A surface that mixes exposed hydrophobic side chains with many carboxylates asks a binder to cover the former without stranding the latter away from water or a polar partner. The site examined here, on a HicB-like antitoxin domain-containing protein from Lachnospiraceae, posed this problem across a helical face and a nearby strand. Structures and outcomes were all computed, with each effect judged by the score of a predicted interface and nothing measured in the laboratory.

Target sequence: MTYYYPAVIRKKEDGYRVDVIDLEDCYGEGKTKEEALEDARYAGVNWLLVESEESMDFPRQTHLDDIVLGEGEEKTMLAFLMPKEGWDE

Starting nanobody (VHH): QVQLVESGGGSVQAGGSLRLSCAASGNTYRIRSMGWFRQAPGKEREGVAALNTGDGKTYYADSVKGRFTVSLDNAKNTVYLQMNSLKPEDTALYYCAAYYVSLKSLKYLEELLGYWGQGTQVTVSA

Computed backbone of the complex, before any changes:
């Protein structure tokens, strides 16, 4: 099962931060955009795994077109590939 | 990134005690949980004990409840596993793990993406 959530890429002094804006306290960091995005993907998979123990009623996705960016920010859609066996049952 | 260093493993007789330590360094401010796995030869890895760093909530496998205690020294970013009343079936390689997410159980401890140590051997002789 794959879930999709938008993320905002923010330049920092020493790298990048990527926030998965619909998932509370869910973000990645890295020296490059690619590293920060990968870290955010890992964070999102973990977030969804733990949340699934209580409910499969995950947060609604914000539509990319509805995201208002600040100076120097970028947005993208991330895919979260969940473990397959027994997870969604 | 997070680096984990385990210590405290060794050999003891049944009924004995050991205390394992796991020190975390690197991006420790992001750590939300730490815990212990074990793997005996020819067996699957299993979660043993874990602790959330924020609220201090702990989780234990049924096979170790009442015998093992997990604890945290936040100042040192170090998690401990106090193992009392050890049995031969506790013989295993014990791994420390750290995660950027708080836990609700041991259920997904092996599926969660995190950082692991190299392991420390515990051997319990009859």
């Amino acid at each position: 099962m794959t879930y999709y959530y938008p993320a905002v890429i923010r330049k920092k002094e020493d790298g990048y931060r990527v926030d998965v804006i619909d998932l509370e306290d869910c973000y990645g960091e890295g020296k490059t955009k690619e590293e920060a995005l990968e870290d955010a993907r890992y964070a999102g998979v973990n977030w969804l795994l733990v949340e699934s123990e209580e409910s499969m009623d995950f947060p609604r996705q914000t539509h990319l077109d509805d995201i208002v960016l600040g100076e120097g920010e970028e947005k993208t859609m991330l895919a979260f590939l969940m473990p397959k066996e027994g997870w969604d049952e | 990134q997070v680096q984990l260093v385990e210590s405290g493993g060794g050999s003891v007789q049944a009924g004995g005690s050991l205390r394992l330590s796991c020190a975390a360094s690197g991006n420790t401010y992001r750590i939300r949980s730490m815990g212990w796995f074990r793997q005996a030869p020819g067996k699957e890895r299993e979660g043993v004990a874990a602790l959330n760093t924020g609220d201090g909530k702990t989780y234990y496998a049924d096979s170790v409840k009442g015998r093992f205690t997990v604890s945290l020294d936040n100042a040192k970013n170090t998690v401990y596993l106090q193992m009392n009343s050890l049995k031969p079936e506790d013989t295993a390689l014990y791994y420390c793990a750290a995660y950027y997410v708080s836990l609700k159980s041991l259920k997904y401890l092996e599926e969660l993406l995190g950082y692991w140590g190299q392991g420390t051997q515990v051997t319990v002789s009859a």

In the starting model, the nanobody's CDR3 lay along the target helix from Y42 to E54, while CDR1 met target D25, Y27, E29 and D39. Numbering is sequential along each chain, not by an antibody scheme. Every change was made in the nanobody, and each mutant was compared with its parent, the best design up to that point.

## Mutant L112Y

L112Y, in CDR3, was far inferior to the parent by the score. The leucine had packed against target N46 and L49, whereas the tyrosine mutant could not be placed reliably on the target. The ring may have been too large for this spot.

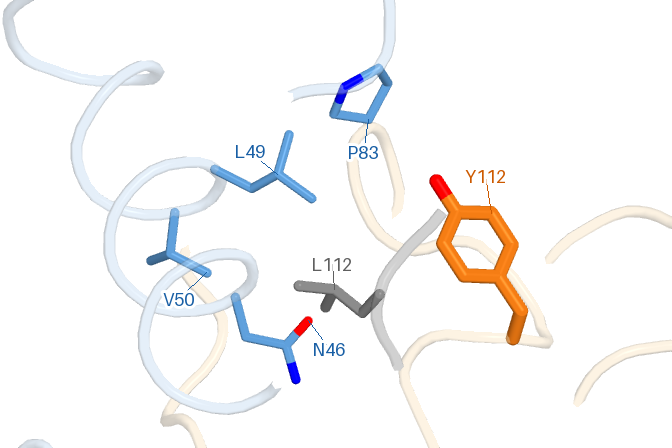
L112Y overlaid on the parent's pose, with the old side chain gray, the new one orange, and target N46, L49, V50 and P83 blue. In every panel, a dashed line is a polar contact in that particular model; a bond that most other predictions lack is treated as absent in the text.

## Mutant L112D

Predicted affinity was much lower with L112D. Again no dependable binding geometry emerged. Aspartate would put a charge where leucine had covered target L49, probably paying a desolvation cost while giving up nonpolar contact.

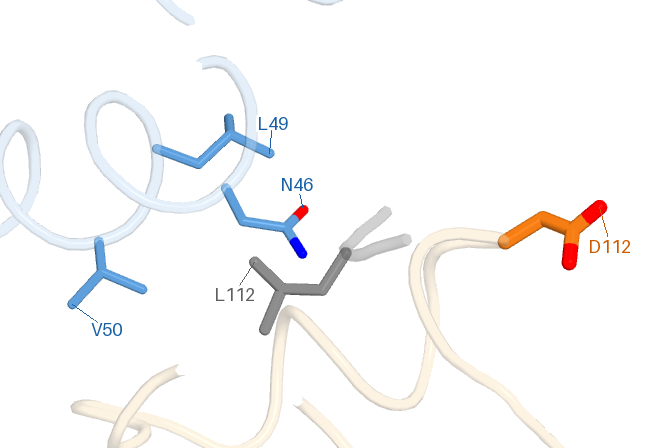
L112D overlaid on the parent's pose beside target N46, L49 and V50.

## Mutant L112G

L112G also lowered predicted affinity sharply. Glycine offered no side chain to rest on target N46 and L49, and the modelled complex was uncertain. Avoiding bulk and charge was apparently not enough, which suggested that the leucine's packing itself mattered. L112 was kept.

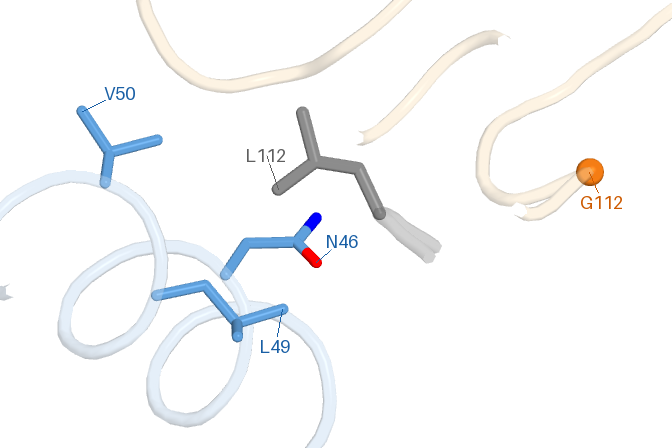
L112G overlaid on the parent's pose near target N46, L49 and V50.

## Mutant V101I

By the score, V101I was superior, and it became the parent. In CDR3, valine had packed against target N46 and V50; isoleucine kept both and reached W47 as well. Its extra carbon plausibly extended the hydrophobic contact while preserving the β-branched shape. The gain came despite the loss of a salt bridge between binder R32 and target D25.

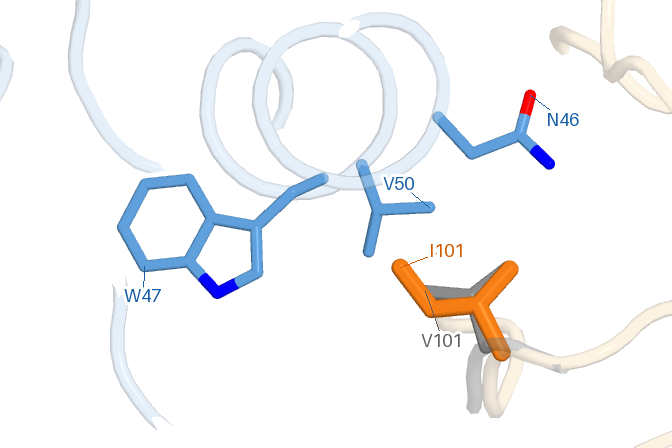
V101I with target N46, W47 and V50.

## Mutant L113Y

L113Y gave higher predicted affinity and was carried forward with V101I. This CDR3 leucine had lain against target Y42 and V45, its backbone hydrogen-bonded to N46. Tyrosine preserved all of this and also packed against N46, so the broader ring probably covered the helix face more fully.

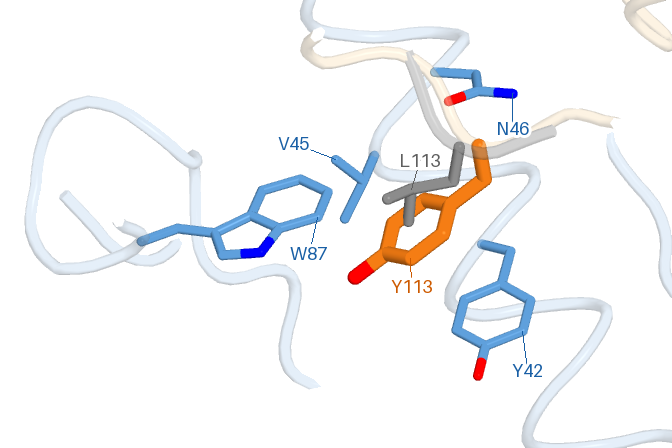
L113Y with target Y42, V45, N46 and W87.

## Mutant S105A

The S105A mutant proved far inferior by the score. The CDR3 serine had hydrogen-bonded to target E53, and alanine merely rested against that residue. Removing the hydroxyl likely left the carboxylate partly covered and short of a hydrogen-bond donor.

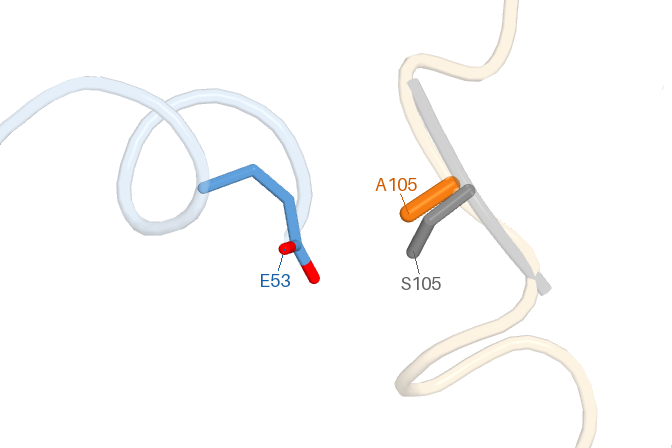
S105A beside target E53.

## Mutant R30N

With R30N, in CDR1, predicted affinity was far lower. Arginine had lain against target Y27, hydrogen-bonded to its backbone and formed salt bridges with E29 and D39. Asparagine only grazed Y27 and E29, and the hydrogen bond from binder Y29 to target E29 disappeared too. The short, neutral amide seemed to lack both the reach and the charge required.

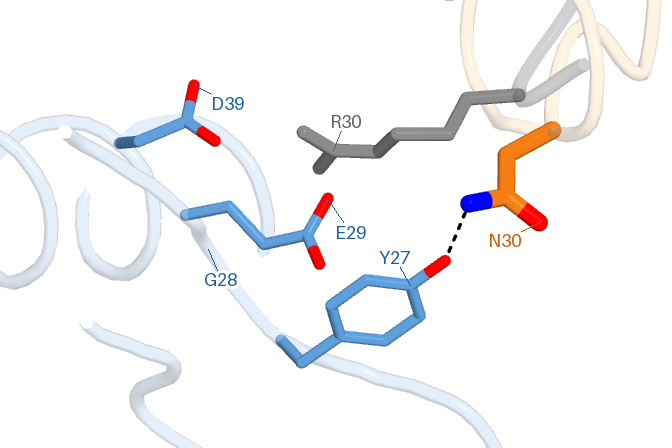
R30N with target Y27, G28, E29 and D39.

## Mutant K104Y

K104Y was greatly inferior to the parent by the score. The CDR3 lysine had packed against target V50 and E54 while forming salt bridges with E51 and E54. Tyrosine retained only the V50 contact, suggesting that an aromatic ring could not replace a positive charge at this acidic end of the helix.

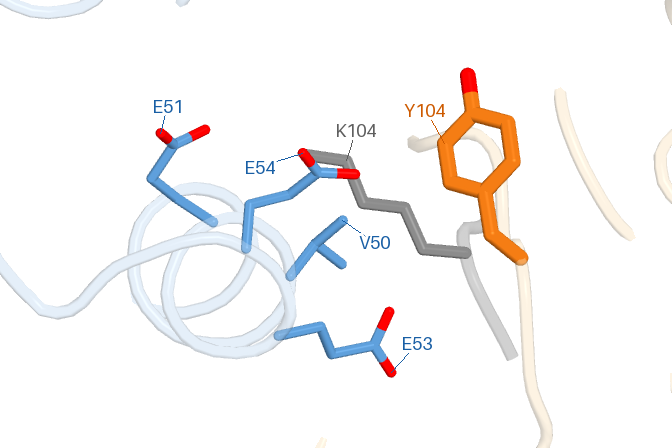
K104Y with target V50, E51, E53 and E54.

## Mutant R30G

A large drop in predicted affinity followed R30G. Glycine made no lasting contact in place of the arginine's interactions with target Y27, E29 and D39. Binder Y29 again lost its hydrogen bond to target E29, so the arginine may also have helped hold its neighbor in position.

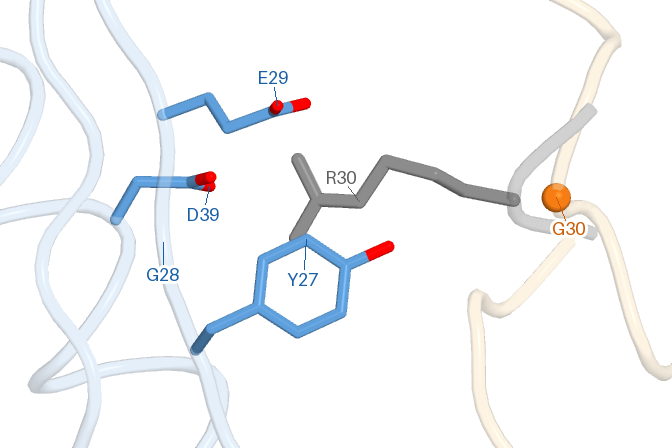
R30G with target Y27, G28, E29 and D39.

## Mutant K107S

K107S left predicted affinity much lower. In the parent, this CDR3 lysine packed against target E53, which serine scarcely reached. No salt bridge had been modelled there, so the contacts explained the size of the loss only partly; removing a positive charge near an acidic surface may have contributed.

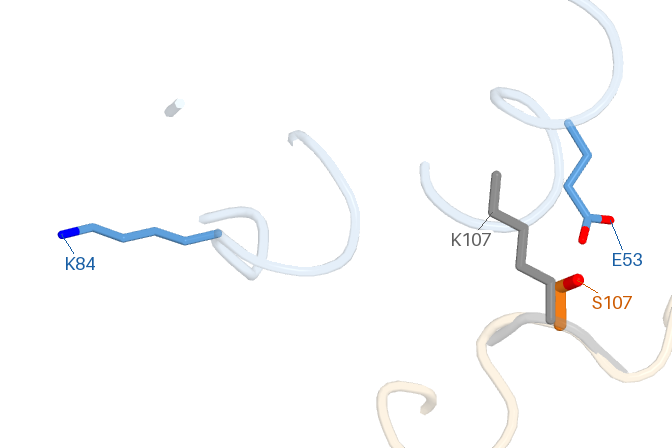
K107S with target E53 and K84.

## Mutant Y113F

Y113F was about level with the parent by the score, and tyrosine was retained. Phenylalanine reproduced the packing against target Y42, V45 and N46, along with the backbone hydrogen bond to N46. The ring therefore appeared to supply the benefit, with little help from the hydroxyl.

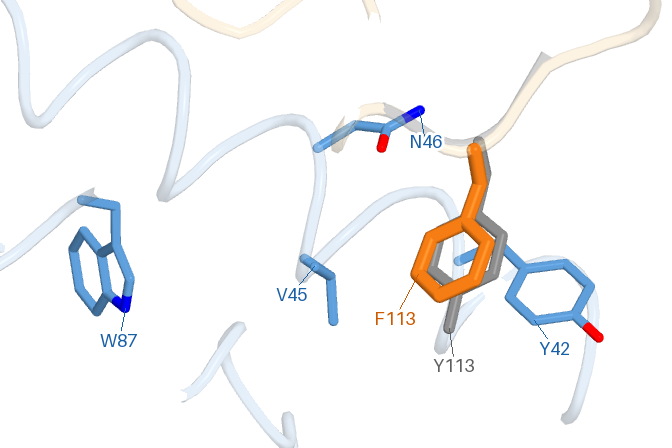
Y113F with target Y42, V45, N46 and W87.

## Mutant Y29I

Predicted affinity was essentially unchanged by Y29I, which was not adopted. The CDR1 tyrosine's hydrogen bond to target E29 was lost, and isoleucine found no consistent partner. However, binder N27 gained a hydrogen bond to that glutamate and binder R30 now packed against it, which may have compensated.

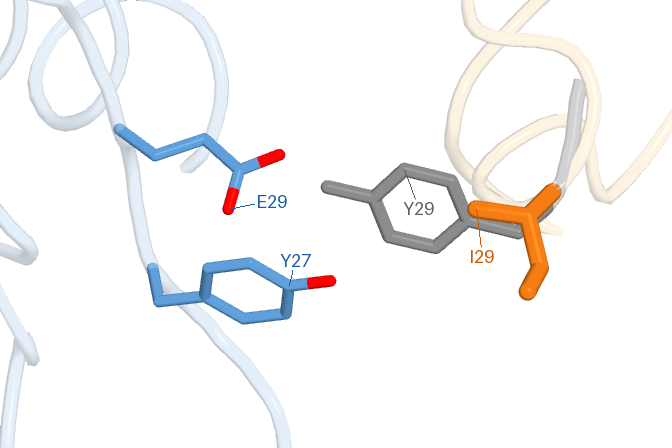
Y29I with target Y27 and E29.

## Mutant E111A

The score showed little difference for E111A, so the parent stood. The CDR3 glutamate had rested on target P83, whereas alanine only brushed target L49. Either the P83 contact was worth little, or its loss was offset by removing a negative charge near the acidic target.

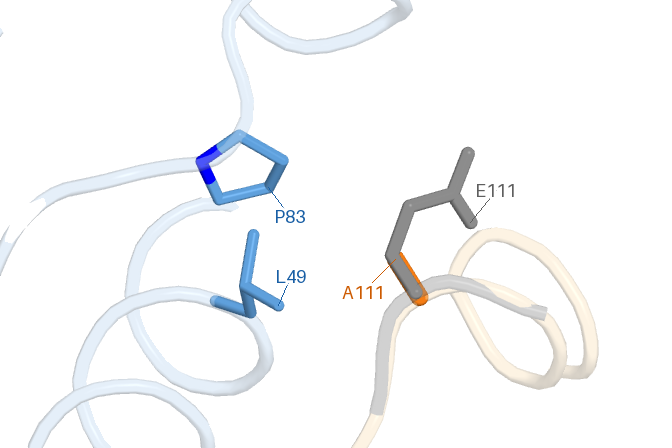
E111A with target L49 and P83.

## Mutant R30I

R30I was far inferior by the score. No reliable complex was predicted, so new contacts could not be assigned. Isoleucine had no means of replacing the salt bridges to target E29 and D39, and, as with asparagine and glycine, the result pointed to a need for a long, cationic side chain.

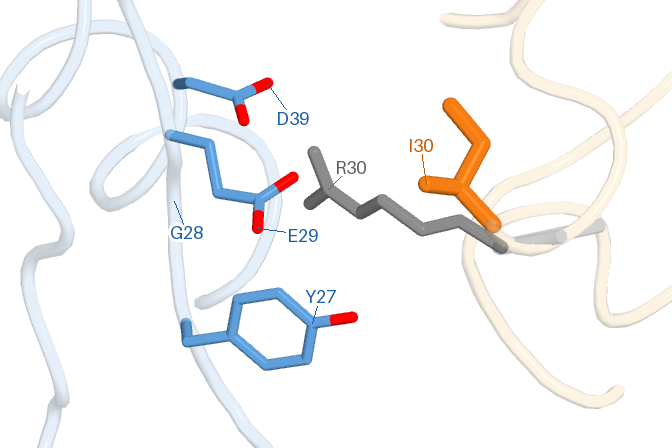
R30I overlaid on the parent's pose beside target Y27, G28, E29 and D39.

## Mutant Y113A

Y113A brought much lower predicted affinity. With the ring that had covered target Y42, V45 and N46 cut back to a methyl group, the nanobody's placement became uncertain. The series suggested a role for nonpolar surface area, with alanine too small, leucine serviceable and an aromatic ring preferred.

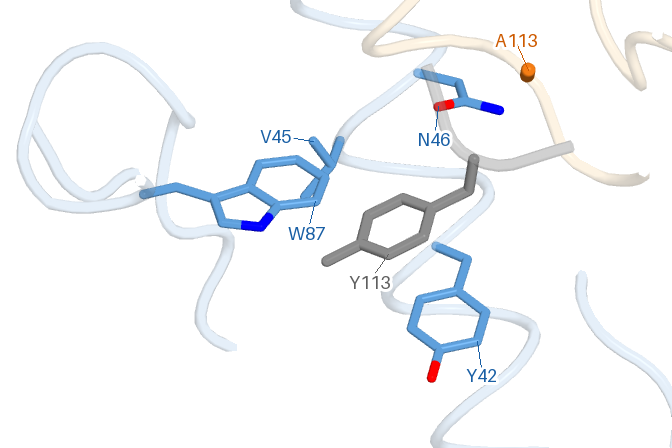
Y113A overlaid on the parent's pose near target Y42, V45, N46 and W87.

## Mutant L112I

For L112I, predicted affinity was far below the parent's. Isoleucine kept the leucine's contact with target N46 but lost that with L49. Because the two side chains are isomers, shape was the likely cause: branching nearer the backbone may have prevented the fit that leucine achieved.

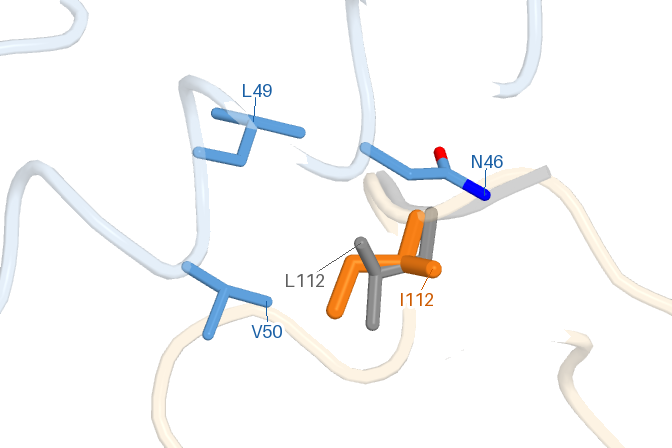
L112I with target N46, L49 and V50.

## Mutant Y108E

Y108E was inferior by the score, and by a wide margin. The CDR3 tyrosine had packed against target L49 and E53; glutamate instead touched V50 and E53, bringing two carboxylates close together. Binder E111 also left target P83 and approached E53. Charge repulsion and lost aromatic packing probably outweighed a new contact between binder L112 and target V50.

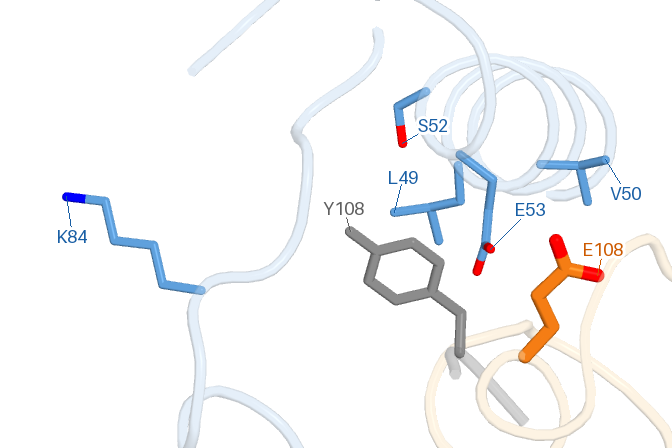
Y108E with target L49, V50, S52, E53 and K84.

## Final design and site preferences

The best design carried V101I/L113Y. It was far superior to the starting nanobody by the score, and its interface was predicted with confidence.

Final sequence: QVQLVESGGGSVQAGGSLRLSCAASGNTYRIRSMGWFRQAPGKEREGVAALNTGDGKTYYADSVKGRFTVSLDNAKNTVYLQMNSLKPEDTALYYCAAYYISLKSLKYLEELYGYWGQGTQVTVSA

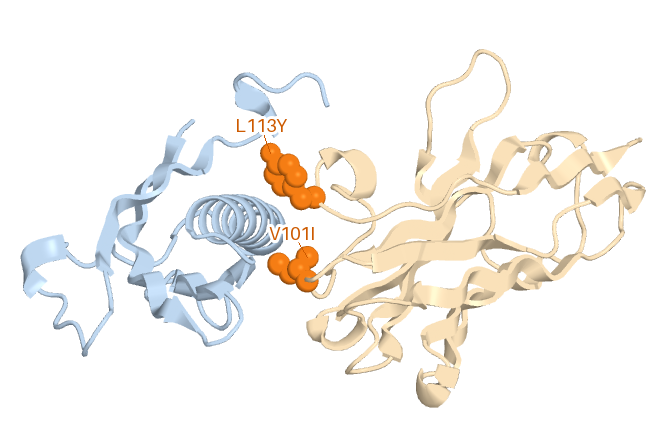
The whole final complex, with the target pale blue, the nanobody pale orange and the side chains changed by V101I/L113Y as orange spheres.

The predictions favored closely fitted hydrophobic side chains along the target helix. In the binder, these were isoleucine at 101 to reach target W47, leucine at 112 against target N46 and L49, and tyrosine or phenylalanine at 113 over target Y42, V45 and N46. Tyrosine at 108, covering target L49 and E53, was much preferred to glutamate.

Around this core, the models favored partners for the target's carboxylates: binder R30 for target E29 and D39, binder K104 for target E51 and E54, and binder S105 and K107 for target E53. Binder positions 29 and 111 each tolerated the one change tried. The predictions argued against removing those positive charges or the serine hydroxyl, placing an acid at 108, trimming 113 to alanine, or replacing L112, even with its isomer.